Researcher: The target is small ribosomal subunit protein bS20 from Armatimonadota, possibly just one domain of it: MPNIKSVVKDVKKSRANRLRNVAAKSAIKTFVKKARTAIDSGDAGVTGPAVLQAISVIDKAVERGIIHKNAGARRKSRLMRRAHRSQSQQ

The starting binder is a nanobody, numbered sequentially along its chain: QVQLVESGGRLVQTGGSLRLSCAASGDTSSIWVVGWFRQAPGKEREFVAAISWSSGNTYYADSVAGRFTISRDNAKNTVALQMNSLKPEDTAIYYCAALVWTRSGDLYKYWGQGTQVTVSS

The predicted pose of the binder on its target:
Amino acid sequence: MPNIKSVVKDVKKSRANRLRNVAAKSAIKTFVKKARTAIDSGDAGVTGPAVLQAISVIDKAVERGIIHKNAGARRKSRLMRRAHRSQSQQ
Amino acid sequence: QVQLVESGGRLVQTGGSLRLSCAASGDTSSIWVVGWFRQAPGKEREFVAAISWSSGNTYYADSVAGRFTISRDNAKNTVALQMNSLKPEDTAIYYCAALVWTRSGDLYKYWGQGTQVTVSS
């Protein structure tokens, strides 16, 4: 039978992985929201950097297998369409 | 079809300075933003700095604020990262990235191949 320390270590490891995945998904939501806010504000100075950071967080999550590549592509596409619509002033 | 080429990475001592350059070529007519990312050994890639092409406004990660300065050369399609007060934890491969609008309104992200910066104690 496995010892109690081995079982406890496996439970802690599983919980840590779930927390990292939740944190990564939360970071996506945070940076996408910041990017959307920047787009909607029309502040050209912060919009590009905010979009770059959001896209990079999504790409990182796809690379880590936290979200499927298709989900990453959909999130990026929605953000890009929003940025394109705000570009109508140009 | 944008190509990004980083240059300037080398070995420097703690407290030293180094200037990286990112040259963009190809269909660069609608560059929106250029940024720097870095990846240290055994760590995940992280954001360093970005500059909005048209406005020139800059954005920095907290870990480099006050030490690094991003700028662009209006006469060339280049972006520079001036790195001062370098620390061993700044050791990384530095990547240039750009967001570029196409004529159809699509947005693409491009990466360079990276340049190695090593800061010795």

Modeller: The structures and binding effects here may be plausible, but all are computed and none is measured.

Researcher: What does K109->S do in the binder's CDR3? The lysine lies against target I55 and forms a salt bridge with D59.

Modeller: The candidate ranks about the same, so K109 stays. Serine loses the bridge and only grazes I55. Elsewhere, binder Y59 gains a hydrogen bond to the target's G45 backbone, while binder N57 loses contact with G45. The bridge seems dispensable, perhaps because water competes for its charges.

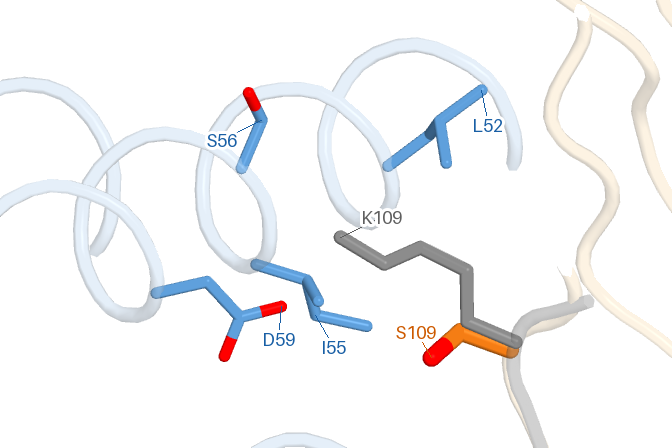
K109->S near target I55 and D59, with the old side chain gray, the new one orange and target residues blue. These views use one predicted model apiece and draw its polar contacts as dashes; the text counts only contacts that most of the models share.

Researcher: And Y59->R in CDR2, where the tyrosine rests on target P49?

Modeller: The ranking holds level, and the replacement is dropped. Arginine keeps the P49 contact and reaches the target's A50, which suggests that an aromatic ring offers nothing special here.

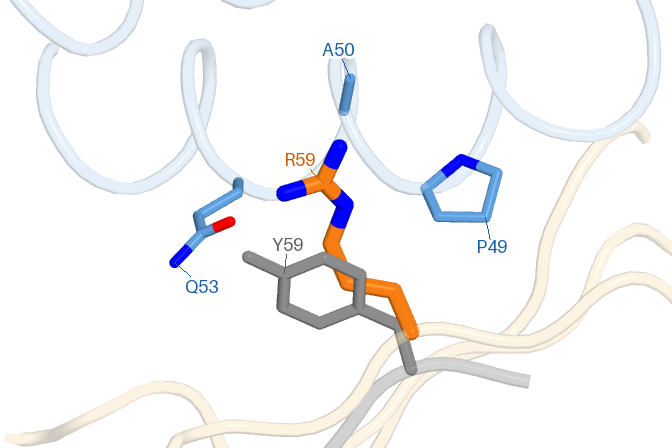
Y59->R with target P49, A50 and Q53.

Researcher: Binder L107, in CDR3, touches target M80. What about L107->Y?

Modeller: This candidate ranks better and becomes the running best. Tyrosine still meets M80, binder W32 now joins it there, and binder Y59 reaches target Q53. A broad ring probably suits methionine's flexible, nonpolar side chain and helps the neighbours settle around it.

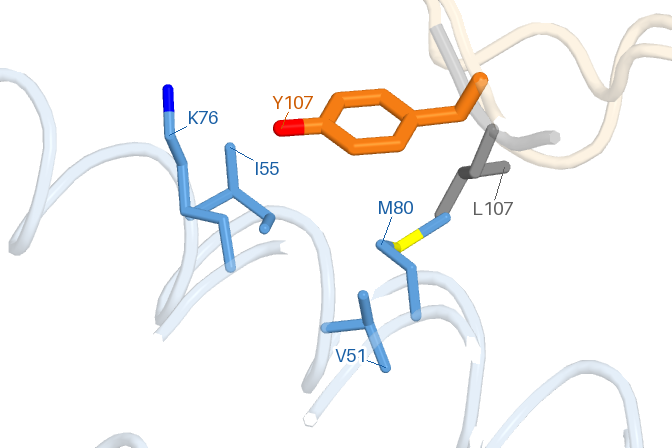
L107->Y with target I55, K76 and M80.

Researcher: How does S55->A fare? That CDR2 serine only brushes target G45.

Modeller: It makes no real difference and is not kept. Alanine is just as marginal a contact. Binder R45 gains a backbone hydrogen bond to target K60, while binder W32 and Y59 lose target A83 and Q53, respectively. The hydroxyl appears to matter little in this design.

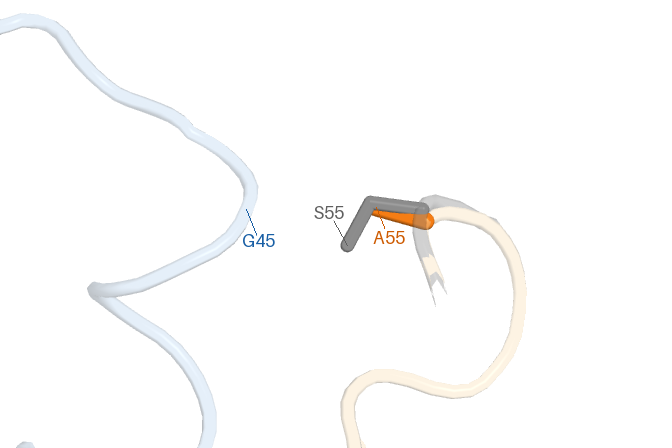
S55->A beside target G45.

Researcher: Also in CDR2, S52 hydrogen-bonds to the backbone of target G45. What happens with S52->W?

Modeller: The candidate ranks far worse and is discarded. No reliable binding arrangement emerges, so there are no new contacts to read. Tryptophan is likely too bulky for a position so close to the target's backbone.

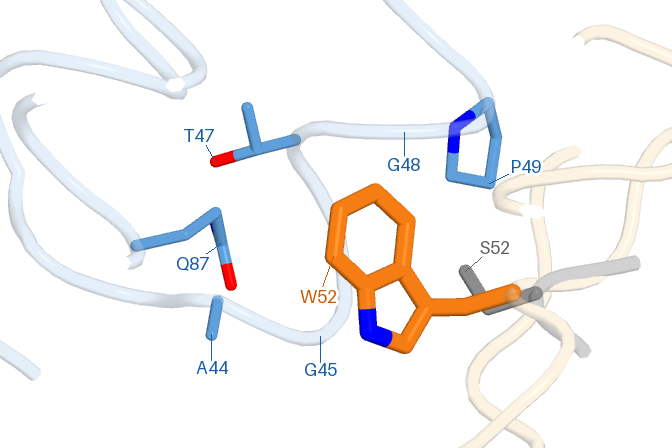
S52->W near target G45, G48 and P49.

Researcher: What about Y59->G? In the running best, that tyrosine contacts target P49 and Q53.

Modeller: It ranks better, and the glycine is carried forward alongside Y107. It has only a glancing contact with P49, and binder R45 gains a backbone hydrogen bond to target K60. That bond also appears with S55->A, without benefit, so the contacts don't explain the gain. Possibly removing a long side chain, which arginine does not achieve, lets the binder sit more comfortably.

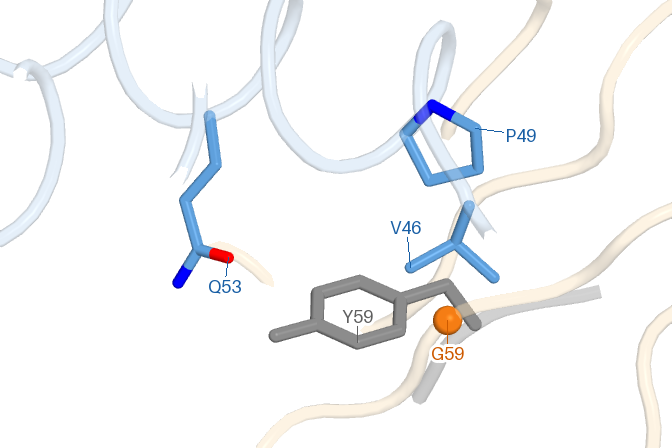
Y59->G with target V46, P49 and Q53.

Researcher: G35, in the binder's CDR1, hardly reaches target L52. How does G35->L do?

Modeller: Far worse, so glycine stays. The complex cannot be modelled with confidence. Pairing leucines sounds attractive, but the space above this glycine may be needed for the target's helix or the binder's own side chains.

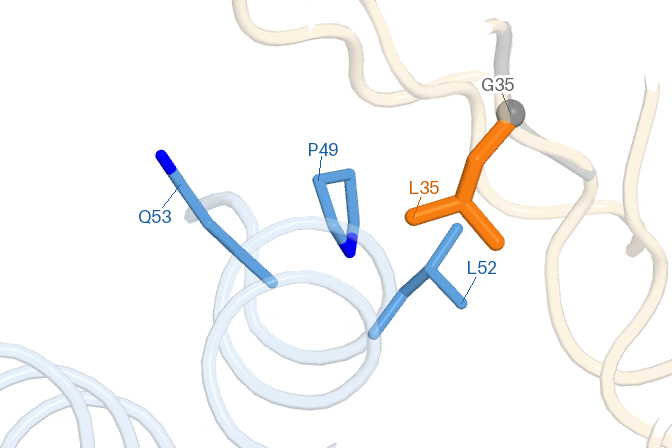
G35->L overlaid on the earlier design's pose, with target P49, L52 and Q53.

Researcher: And V33->R? This CDR1 valine nestles against target G48, P49 and L52.

Modeller: That ranks far worse, with no trustworthy pose, and valine is retained. The patch is nonpolar and close-fitting, so arginine would probably crowd it and bury a charge without a partner.

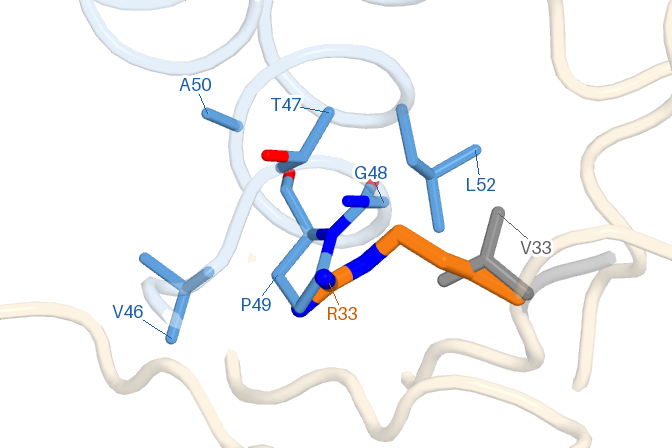
V33->R overlaid on the earlier design's pose, with target G48, P49 and L52.

Researcher: Binder Y107 now lies against target I55 and M80. What does the reversal, Y107->L, give?

Modeller: A candidate that ranks far worse, so tyrosine remains. Leucine keeps M80 but misses I55. Binder W32 and W101 both lose M80, and binder R45 loses a salt bridge with target E63. Together with the earlier gain, this suggests that tyrosine supports a whole cluster of contacts around M80.

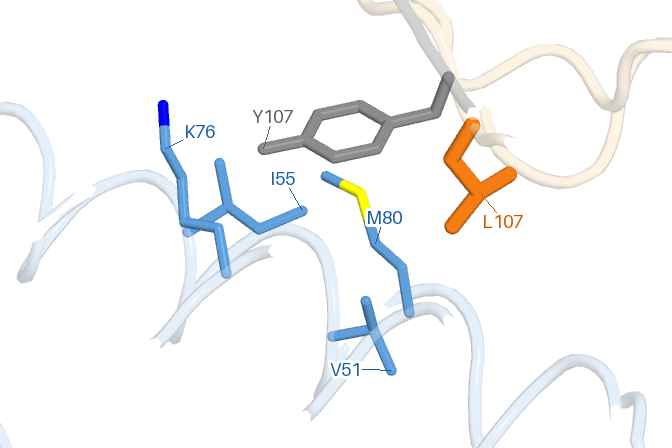
Y107->L with target I55, K76 and M80.

Researcher: In CDR3, L99 contacts target V51, L52 and I55. What comes of L99->E?

Modeller: The ranking is far worse, and leucine stays. The prediction finds no convincing way to dock the candidate. All those partners are hydrocarbon side chains, so a carboxylate would likely give up its water and get no compensating bond.

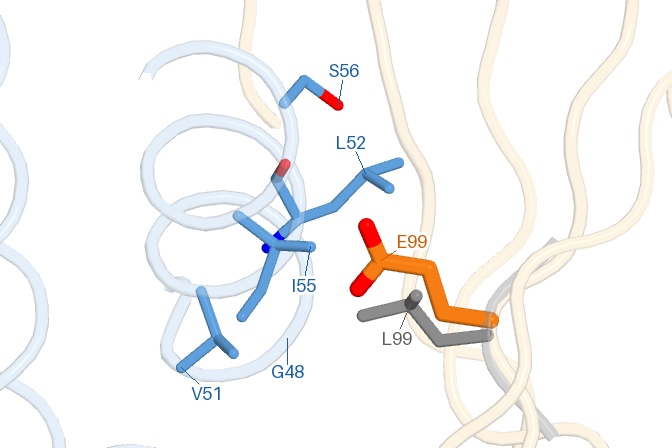
L99->E overlaid on the earlier design's pose, with target V51, L52 and I55.

Researcher: How about N57->T in CDR2, where asparagine touches target G45 and V46?

Modeller: It ties with the running best, which keeps N57. Threonine touches the same residues, so either compact polar side chain seems adequate at this edge.

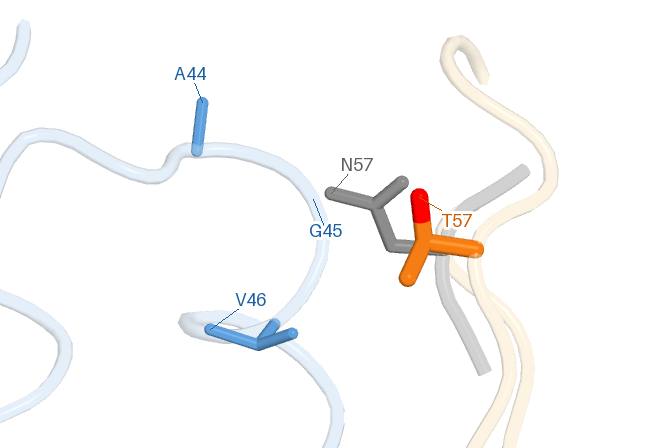
N57->T beside target G45 and V46.

Researcher: The binder's A50, in CDR2, sits against target P49. What does A50->L do?

Modeller: It ranks far worse and is set aside, with no dependable complex predicted. Both side chains are nonpolar, so size is the likely problem: the proline ring seems to leave room for little more than a methyl group.

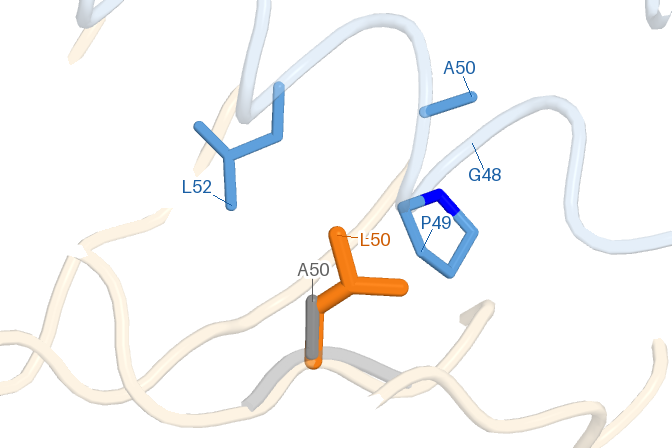
Binder A50->L overlaid on the earlier design's pose, with target G48, P49 and L52.

Researcher: Back at binder G35, with its faint contact to target L52, what about G35->F?

Modeller: This ranks far worse too, and glycine is kept. Again the binding arrangement is uncertain. A flat ring apparently fits no better than a branched chain, consistent with a shortage of space.

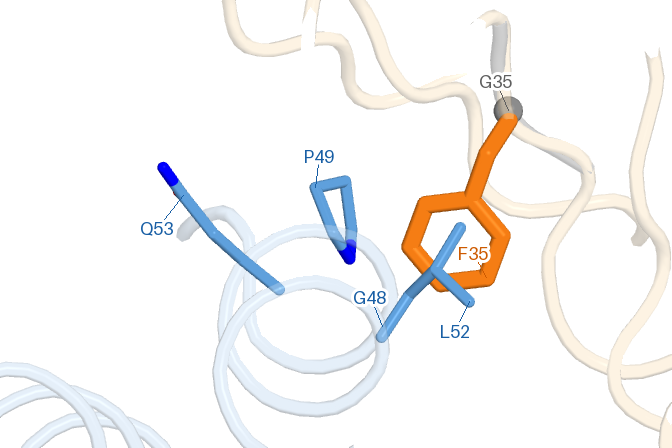
G35->F overlaid on the earlier design's pose, with target P49, L52 and Q53.

Researcher: W32 in CDR1 spreads across target T47, G48, V51, M80, A83 and Q87. How does W32->Y compare?

Modeller: It ranks better and joins Y107 and G59 in the running best. Tyrosine keeps those contacts except A83 and adds a hydrogen bond to T47, although binder L99 loses target V51. The smaller ring probably covers enough of the nonpolar surface while also satisfying a polar group at its border.

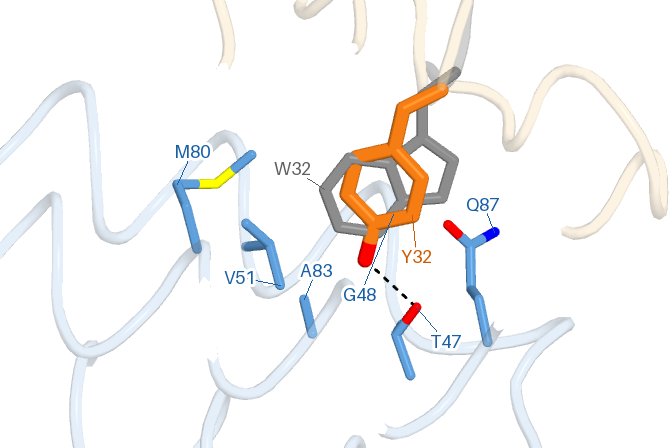
W32->Y with target T47, G48, V51, M80, A83 and Q87.

Researcher: And W101->F in CDR3? That tryptophan leans on target M80, A83 and H84 and hydrogen-bonds to Q87.

Modeller: The two rank about equally, so W101 remains. Phenylalanine keeps the packing but cannot form the hydrogen bond. Binder Y32 trades target M80 for A83, L99 regains target V51, and Y107 reaches target K76. Aromatic coverage may matter more than the bond, or these shifts may offset its loss.

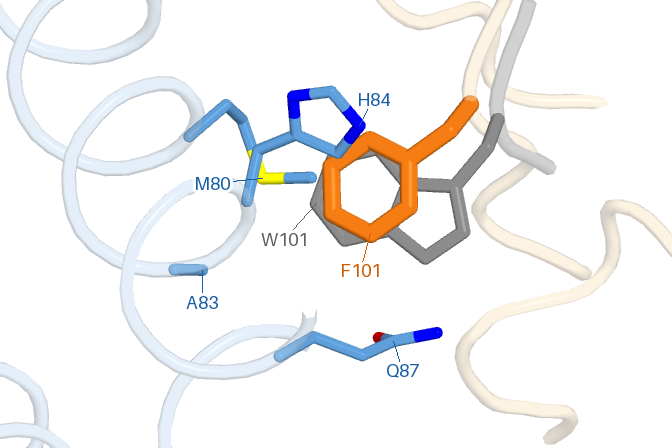
W101->F with target M80, A83, H84 and Q87.

Researcher: Binder S52 now hydrogen-bonds to the backbone at target G45 and G48. What is the effect of S52->N?

Modeller: The ranking is essentially unchanged, and serine stays. Asparagine holds the bond to G48 but loses the one to G45. Taken with the tryptophan result, this suggests that the position accepts a small polar group but not a large ring.

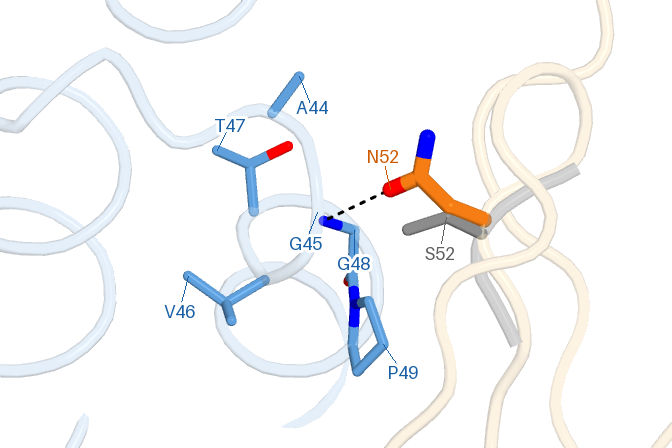
S52->N with target G45, G48 and P49.

Researcher: What about G35->R, at the CDR1 glycine that just skims target L52?

Modeller: The candidate ranks far worse, has no credible pose and is not adopted. Since leucine, phenylalanine and arginine all fare alike despite their different chemistry, bulk is the simplest explanation.

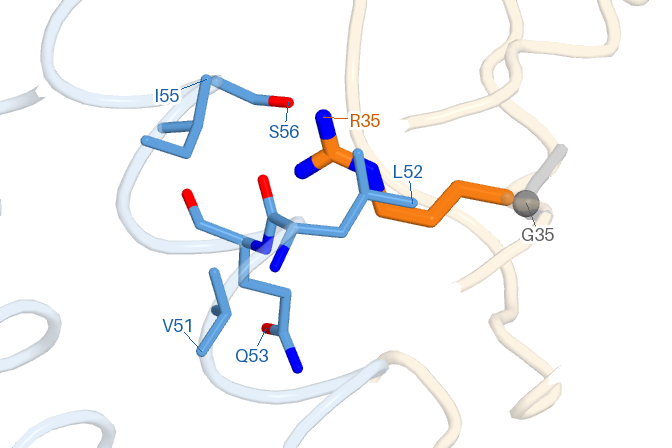
G35->R overlaid on the earlier design's pose, with target L52, Q53 and I55.

Researcher: Which design comes out on top overall?

Modeller: The one carrying W32->Y/Y59->G/L107->Y. It ranks far better than the start, and its interface is predicted with confidence.

Its sequence is: QVQLVESGGRLVQTGGSLRLSCAASGDTSSIYVVGWFRQAPGKEREFVAAISWSSGNTGYADSVAGRFTISRDNAKNTVALQMNSLKPEDTAIYYCAALVWTRSGDYYKYWGQGTQVTVSS

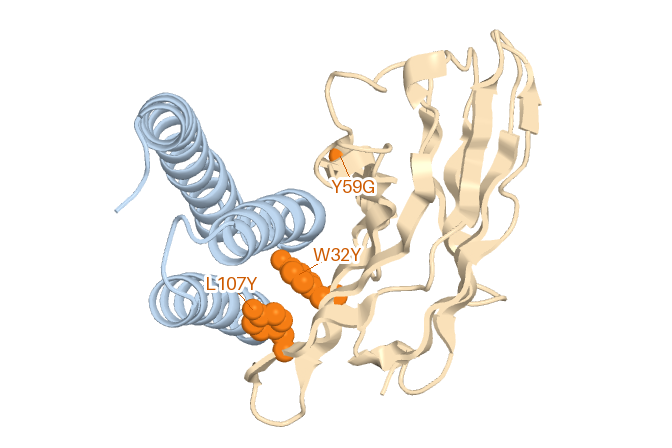
The whole final complex, with the target pale blue, the binder pale orange and the side chains that differ from the start as orange spheres.

Researcher: So what does this target want from a binder?

Modeller: The predictions favor nonpolar coverage of its helical surface at P49, V51, L52, I55 and M80. On the binder, that means a compact hydrophobic residue at 33, leucine at 99, and aromatic rings around target M80: tyrosine at 107, tyrosine at 32, where it can bond to target T47, and tryptophan or phenylalanine at 101.

Near target G45 through L52, they favor small binder residues: glycine at 35 and 59, alanine at 50, and serine or asparagine at 52 to bond with the backbone. Binder positions 55, 57 and 109 tolerate the replacements tried. In the framework, F37 rests on target L52 and S56, F47 on Q53, and E44 pairs with K60 and R64, though their importance is untested.

The changes to avoid, by these predictions, are added bulk at binder positions 35, 50 and 52, charged side chains at 33 and 99, and giving up the tyrosine at 107 for leucine.